Client: What surface of the target does this nanobody cover?

Consultant: A mostly helical patch on a DUF86 domain-containing protein from an uncultured Selenomonas species. The structures are computed rather than measured, and every effect on binding is a judgement drawn from how a predicted interface is rated.

Client: Here is the target: MIISERDAHILQKMTQHCDEIYETLQYFGATKEEFLGNSICHGAACMEFQLVGEGIKLLSRNILGNGPEVPWNRIQEMGDFIGTQYYNADFEKIWDRIHEDIPVLREYCANLLKENNYEIIRVSPIPRK

And the starting nanobody: QVQLVESGGGLVQAGGSLRLSCAASRRDLFYYAFAWFRQAPGKEREFVAKIDWFDGSTTYGDSVKGRFTISRDKGKNTVYLQMDSLKPEDTAVYYCAAILKGRSTNRAEAYQYWGQGTQVTVSS

Backbone model:
């Protein structure tokens, strides 16, 4: 499908935020135990997750409809929960969304950008732990 | 669009060993799980092993457990299958496949990306 420059920019930011979640996990050793027990790790990852969810709200409806396999609602709802009720956050559930849902959304966004000749904005490596 | 290229197949005597390699063409492999499947003539593709690229967790088919080891080298973007104690029944074309980690499964039909295959022949 053809996308507007506005939607392309939103998709680029969303893929960048997805990659930042994984760069954060990798920086801290990429284990579930580290994520659950380290507030710097899960705080940074959750901020990026929330920003992915904000991107979903900004995308044109036809982009969501073109990707029915993407769990748009589940990702957006988790992002909203992080943004409004973080002190009640269930980090096991957030871990599950990161590993089950984020890859699906990220691949869809990246493929749509490539189909429209937009570049994927690369995440700079996080310097030393 | 993950491109996969297998290598390392060949002829080996029963009891011998081979190491298969699967080179992947992308930098964002941490979104994917990788698997080896095999297909003997006249049979359906059989699940051999899978690995989650990000955390390294593995699963093995019952017929190869204890004899085969799947691994990955993040620096080389390569998945390996170390095959030890080979039997004539292991003779097949071996395929590398990739799937998004949230959809990971032992069923061949679910996999999104496939290599061309490499022949392994185990003589008695």
């Amino acid at each position: 499908m053809i996308i507007s420059e506005r939607d392309a920019h939103i998709l680029q930011k969303m893929t960048q935020h997805c990659d930042e979640i994984y760069e954060t996990l990798q920086y801290f050793g990429a284990t579930k135990e580290e994520f659950l027990g380290n507030s710097i790790c899960h705080g940074a990852a959750c901020m990026e997750f929330q920003l992915v969810g904000e991107g979903i709200k900004l995308l044109s409806r036809n982009i969501l409809g073109n990707g029915p396999e993407v769990p748009w609602n589940r990702i957006q709802e988790m992002g909203d929960f992080i943004g409004t009720q973080y002190y009640n956050a269930d980090f096991e559930k957030i871990w599950d969304r990161i590993h089950e849902d984020i890859p699906v959304l990220r691949e869809y966004c990246a493929n749509l950008l490539k189909e429209n000749n937009y570049e994927i904005i690369r995440v700079s490596p996080i310097p030393r732990k | 669009q993950v491109q996969l290229v297998e290598s390392g197949g060949g002829l080996v005597q029963a009891g011998g060993s081979l190491r298969l390699s699967c080179a992947a063409s992308r930098r964002d492999l941490f979104y994917y799980a990788f698997a080896w499947f095999r297909q003997a003539p006249g049979k359906e593709r059989e699940f051999v092993a899978k690995i989650d690229w990000f955390d390294g967790s593995t699963t093995y088919g019952d017929s190869v457990k204890g004899r085969f080891t799947i691994s990955r080298d993040k620096g080389k973007n390569t998945v390996y299958l170390q095959m030890d104690s080979l039997k004539p029944e292991d003779t097949a074309v071996y395929y590398c496949a990739a799937i998004l980690k949230g959809r990971s499964t032992n069923r061949a039909e679910a996999y999104q990306y496939w290599g061309q295959g490499t022949q392994v022949t185990v003589s008695s």

I number each chain sequentially, without an antibody scheme. Does predicted binding get worse or better with Gly102Arg?

Consultant: Much worse, most likely. The binder's Gly102, in CDR3, grazes target His99 and Glu100. With arginine no reliable pose emerges, perhaps because so long a side chain has no room.

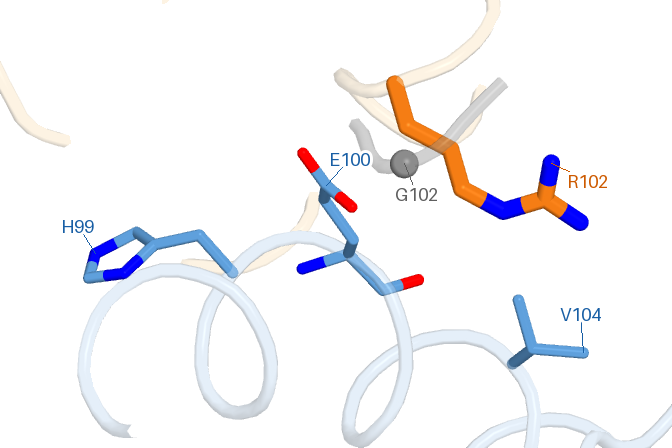
Gly102Arg near target His99, Glu100 and Val104, with the old side chain gray, the new one orange and target residues blue. Only one of the repeated predictions is pictured each time, with dashes for its possible hydrogen bonds; some don't hold up in repeat predictions, and the text doesn't count them.

Client: What affinity change is expected for Lys101Pro?

Consultant: A large predicted decrease. This CDR3 lysine hydrogen-bonds to target His99 and rests against Pro103. Proline cannot donate a hydrogen bond and restricts the backbone, either of which could explain why the docking becomes uncertain.

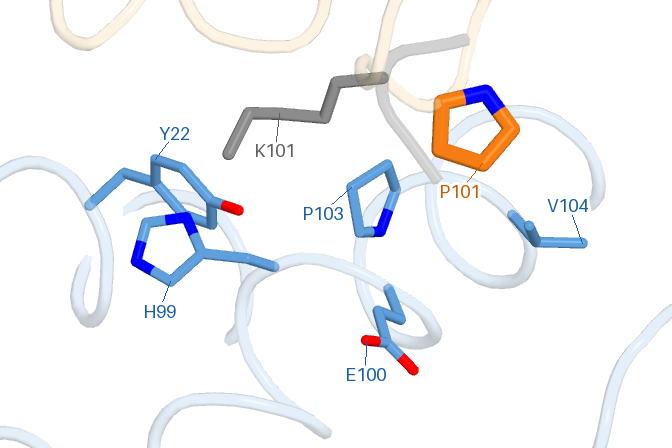
Lys101Pro laid onto the earlier pose, near target His99 and Pro103.

Client: Is the binder improved by Tyr31Met?

Consultant: It appears not; predicted binding worsens. Tyr31, in CDR1, hydrogen-bonds to the backbone of target Cys18 and Asp19 and lies against Tyr22, Pro103 and Arg106. Methionine has neither ring nor hydroxyl, and the variant finds no convincing placement.

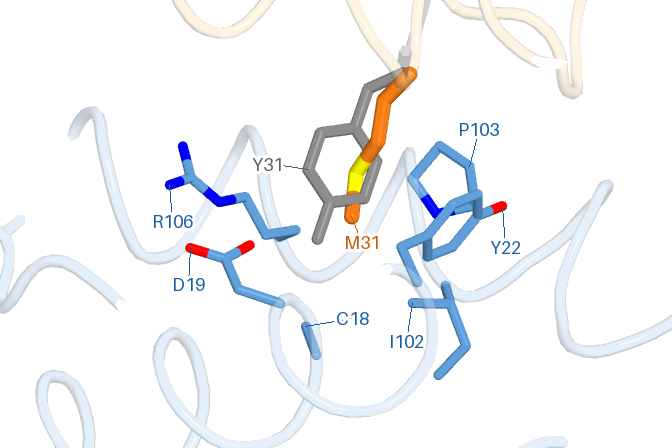
Tyr31Met among target Cys18, Asp19, Tyr22, Pro103 and Arg106.

Client: How does binding shift, if at all, with Arg103His?

Consultant: It isn't predicted to shift. This CDR3 arginine only brushes target Glu69 and Val104. Histidine settles against Val104 while the binder's Leu100 loses that contact, possibly an even trade. The starting design stays.

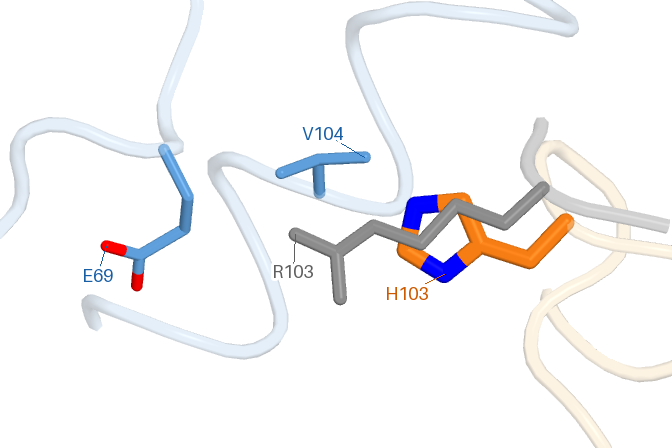
Arg103His beside target Glu69 and Val104.

Client: Is the Tyr31Val variant worse or better?

Consultant: Far worse, by prediction, with no dependable pose. Short, branched valine presumably cannot span the space between target Tyr22 and Pro103 or replace tyrosine's hydrogen bonds.

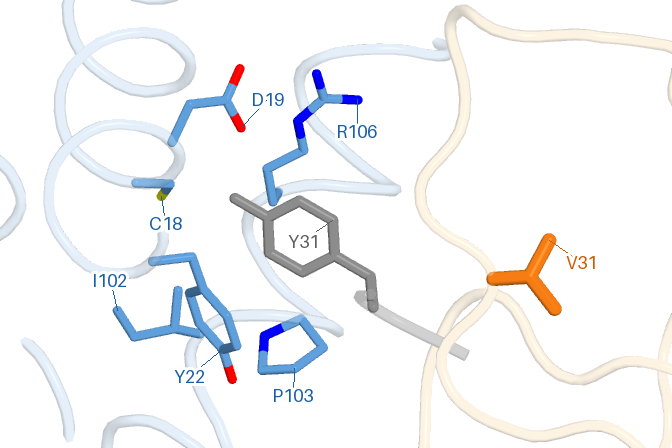
Tyr31Val laid onto the earlier pose, near target Cys18, Asp19, Tyr22 and Pro103.

Client: What is the expected change for Phe30Arg?

Consultant: An increase in predicted affinity. In CDR1, Phe30 simply leans on target Tyr22. Arginine keeps that contact and adds a salt bridge to target Glu23 and a hydrogen bond to target Gln26, so it seems to suit this polar rim. Elsewhere, binder Arg26 pairs with target Glu107, while several contacts go, including binder Asp28's salt bridge to target Arg106. This becomes the best design so far.

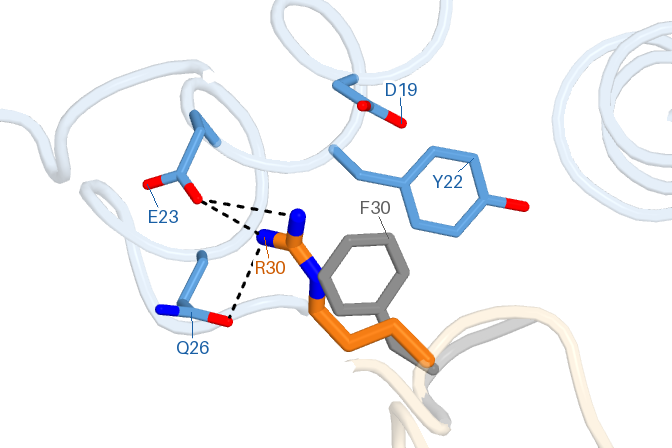
Phe30Arg beside target Tyr22, Glu23 and Gln26.

Client: Does Gly102Ser improve on it?

Consultant: It appears not; predicted binding is about level. Where glycine makes only glancing contact, serine touches target Glu100 and hydrogen-bonds to its backbone, amid gains and losses elsewhere. A small side chain evidently fits where arginine may not, but it isn't carried forward.

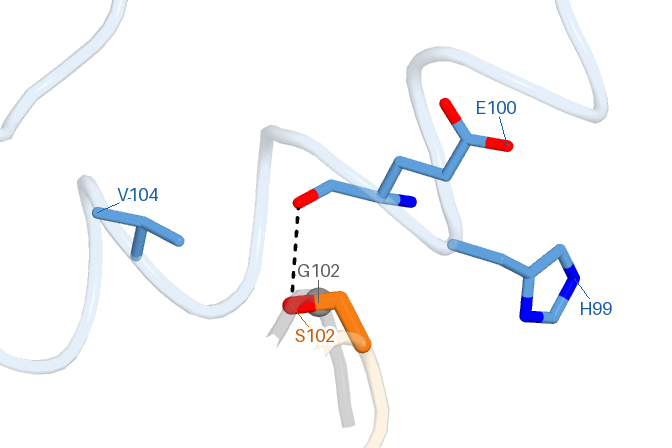
Gly102Ser near target His99, Glu100 and Val104.

Client: Which way, if any, does Phe54Tyr shift binding?

Consultant: Sharply downward in the prediction. Phe54, in CDR2, nestles among target Tyr22, Leu25, Gln26, Ala30 and His99. Adding just a hydroxyl leaves no trustworthy pose, which suggests a snug, largely nonpolar pocket with no space or partner for it.

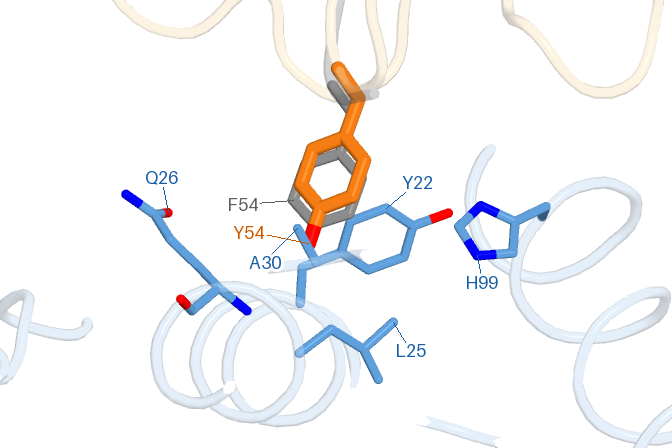
Phe54Tyr among target Tyr22, Leu25, Gln26, Ala30 and His99.

Client: Does binding get worse or better with Arg26Gln?

Consultant: Better, the prediction says. The binder's Arg26, in CDR1, bridges to target Glu107 but also sits near the positive Arg106. Glutamine makes no lasting contact, yet binder Tyr32 and Tyr113 gain contacts with Glu107, and Leu100 with target Val104. Relief from repulsion may outweigh the lost salt bridge. The best design so far now carries Arg26Gln/Phe30Arg.

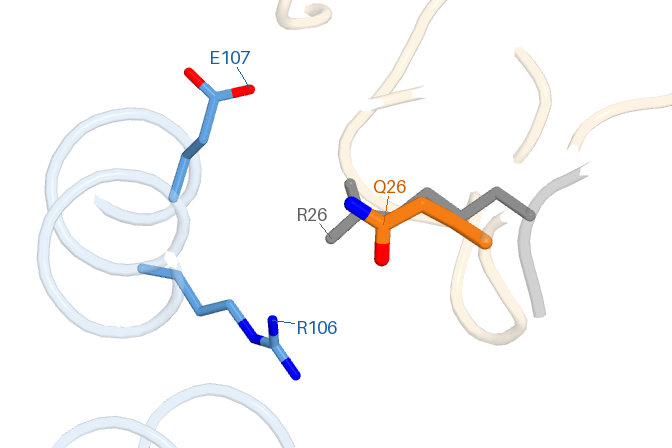
Arg26Gln near target Arg106 and Glu107.

Client: What affinity change should I expect from Lys101Glu?

Consultant: A steep computed decrease. Glutamate still hydrogen-bonds to target His99 but loses lysine's packing against Pro103, and binder Arg30, Tyr31 and Tyr32 each lose a contact. A negative charge may be unwelcome near target Glu100, and the His99 bond alone is apparently not enough.

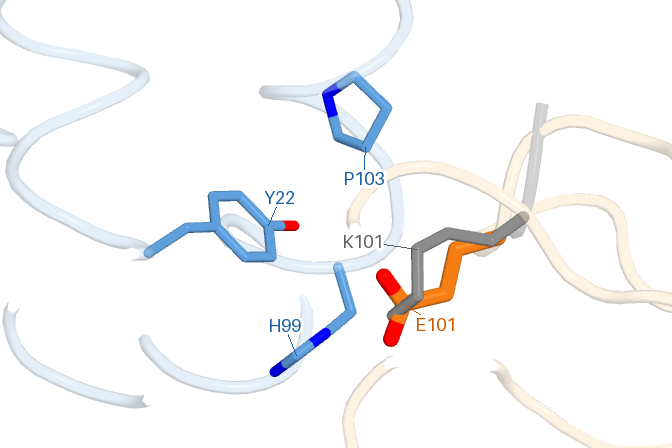
Lys101Glu near target Tyr22, His99 and Pro103.

Client: Is the binder improved by the reversion Arg30Phe?

Consultant: Apparently not; modelled binding weakens. Phenylalanine keeps the contact with target Tyr22 but gives up the bonds to target Glu23 and Gln26. Binder Asp28 regains its salt bridge to target Arg106, seemingly too little to compensate. Arginine is thus favored with either residue tried at binder position 26, and it stays.

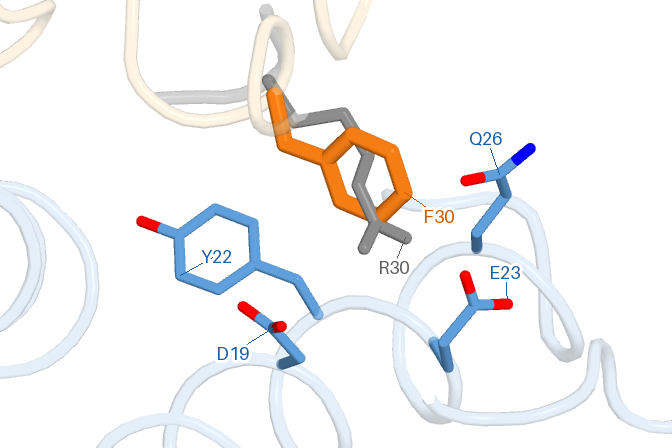
Arg30Phe beside target Tyr22, Glu23 and Gln26.

Client: Does binding shift with Ala110Gly?

Consultant: No real shift is predicted. Neither residue at this CDR3 position holds a contact with the target, so the methyl group probably matters little. Alanine is kept.

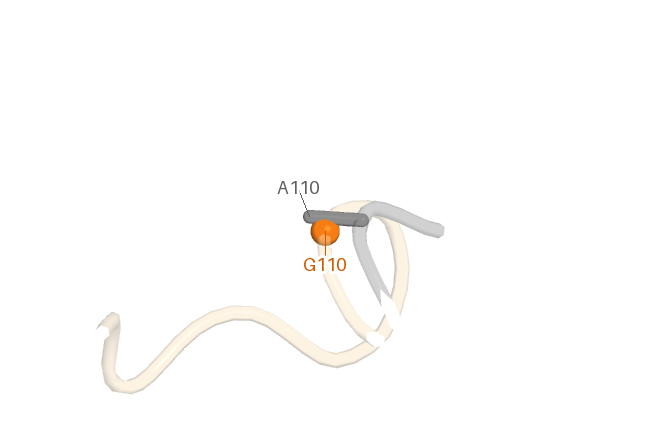
Ala110Gly, with no target residue close enough to draw.

Client: Worse or better with Arg27Gly?

Consultant: Most likely better, as modelled. Arg27, in CDR1, lies near target Arg122, another positive charge. Glycine makes no steady contact, but binder Gln26 gains a hydrogen bond to target Lys114 and binder Tyr31 now presses against target Cys18. Less repulsion, a more flexible loop, or both could be responsible. The substitution joins the best design so far.

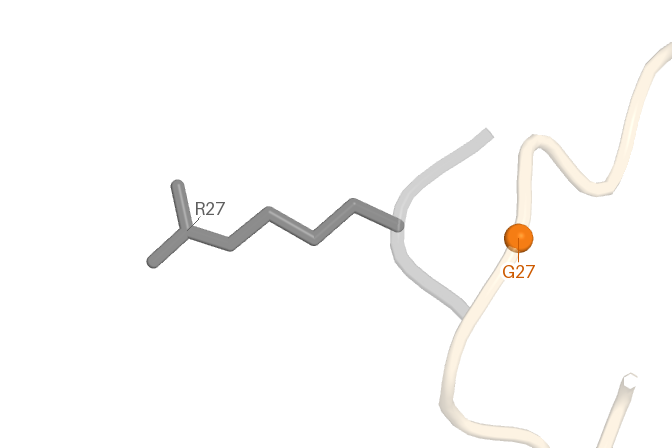
Arg27Gly, with the old binder laid onto the new pose and no target residue close enough to draw.

Client: What is the expected affinity change for Tyr32Ala?

Consultant: A large decrease is predicted. This CDR1 tyrosine both lies against target Glu107 and hydrogen-bonds to it. Alanine is too short and nonpolar to do the same, which probably explains why no clear pose remains.

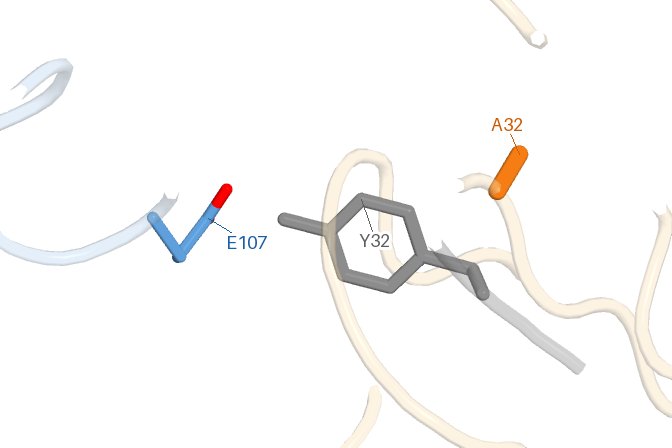
Tyr32Ala beside target Glu107.

Client: Does Tyr31His improve the binder?

Consultant: It appears not; predicted binding worsens greatly. Histidine retains the packing against target Tyr22, Pro103 and Arg106 but loses tyrosine's hydrogen bonds to Cys18 and Asp19. Binder Gln26 also lets go of target Lys114, though binder Lys101 gains contacts. Taken with methionine and valine, this suggests the site needs both a ring and the reach of tyrosine's hydroxyl.

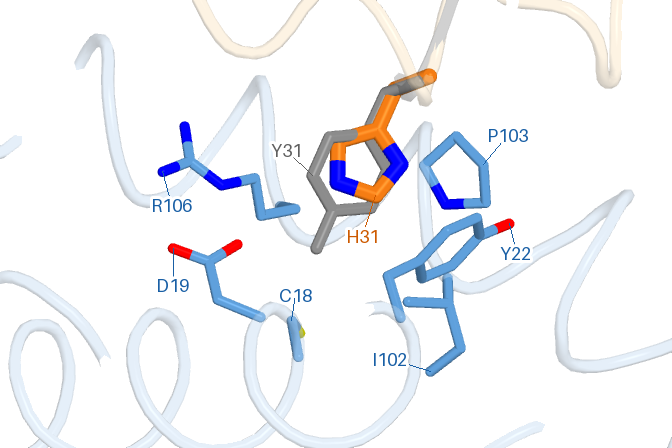
Tyr31His among target Cys18, Asp19, Tyr22, Pro103 and Arg106.

Client: How does binding shift, if at all, with Asp28Asn?

Consultant: It is predicted to shift far downward. Asp28, in CDR1, sits near the likewise negative target Asp19, while asparagine just skims Asp19 and Arg106. Binder Gln26, Tyr31 and Gln112 each lose a contact. The residue's own contacts don't explain the drop; aspartate may help shape the loop.

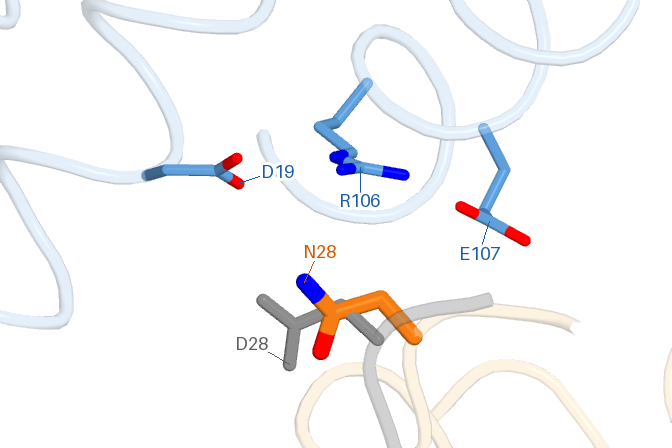
Asp28Asn near target Asp19, Arg106 and Glu107.

Client: And is binding worse or better with Asp28Arg?

Consultant: Much worse, according to the prediction, and the pose becomes unreliable. Arginine might in principle pair with target Asp19, but it would also bring positive charge near Arg106. As neutral asparagine fares badly too, losing aspartate itself may be what matters.

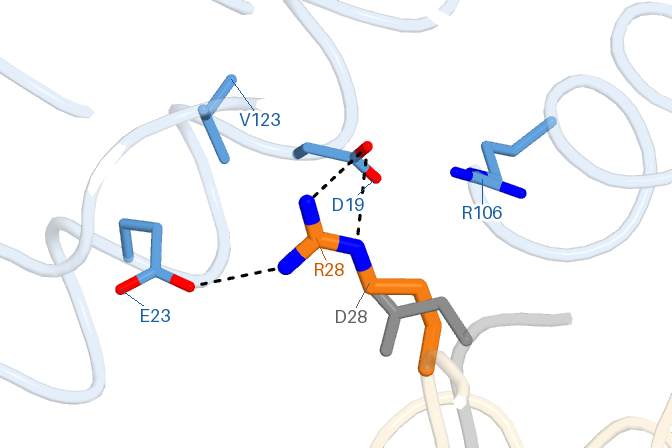
Asp28Arg near target Asp19, Glu23 and Arg106.

Client: Which design is best overall?

Consultant: The one with Arg26Gln/Arg27Gly/Phe30Arg, all in CDR1. It is predicted to bind far better than the starting design, with a confidently modelled interface. Its sequence is: QVQLVESGGGLVQAGGSLRLSCAASQGDLRYYAFAWFRQAPGKEREFVAKIDWFDGSTTYGDSVKGRFTISRDKGKNTVYLQMDSLKPEDTAVYYCAAILKGRSTNRAEAYQYWGQGTQVTVSS

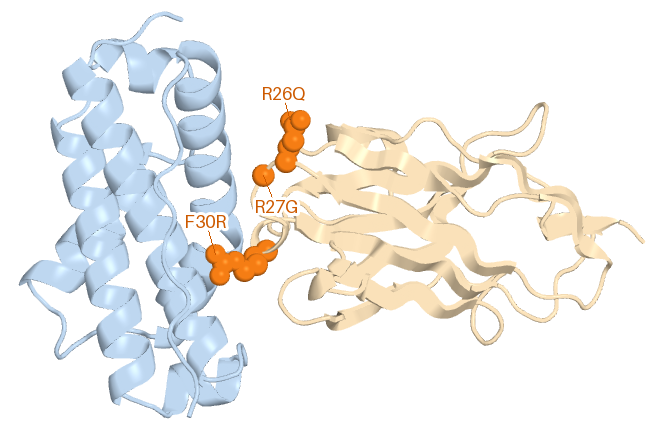
The final complex, with the target pale blue, the binder pale orange and the side chains that differ from the start as orange spheres.

Client: So what does this target want from a binder?

Consultant: The predictions favor three aromatic anchors on the binder: Tyr31 reaching the backbone of target Cys18 and Asp19, Tyr32 on target Glu107, and Phe54 in the pocket by target Tyr22 and Leu25. They favor arginine at binder position 30, facing target Glu23 and Gln26, and lysine at 101, against target His99 and Pro103. Binder Leu100, Gln112 and Tyr113 also meet target Glu107, though no substitution tests them.

They also favor keeping binder Asp28, a small residue at 102, and uncharged residues at 26 and 27, where arginines lie near target Arg106 and Arg122. Binder positions 103 and 110 tolerate the substitutions tried. What they count against is shrinking either anchoring tyrosine, adding a hydroxyl at 54, putting proline or glutamate at 101, or placing arginine at 28 or 102.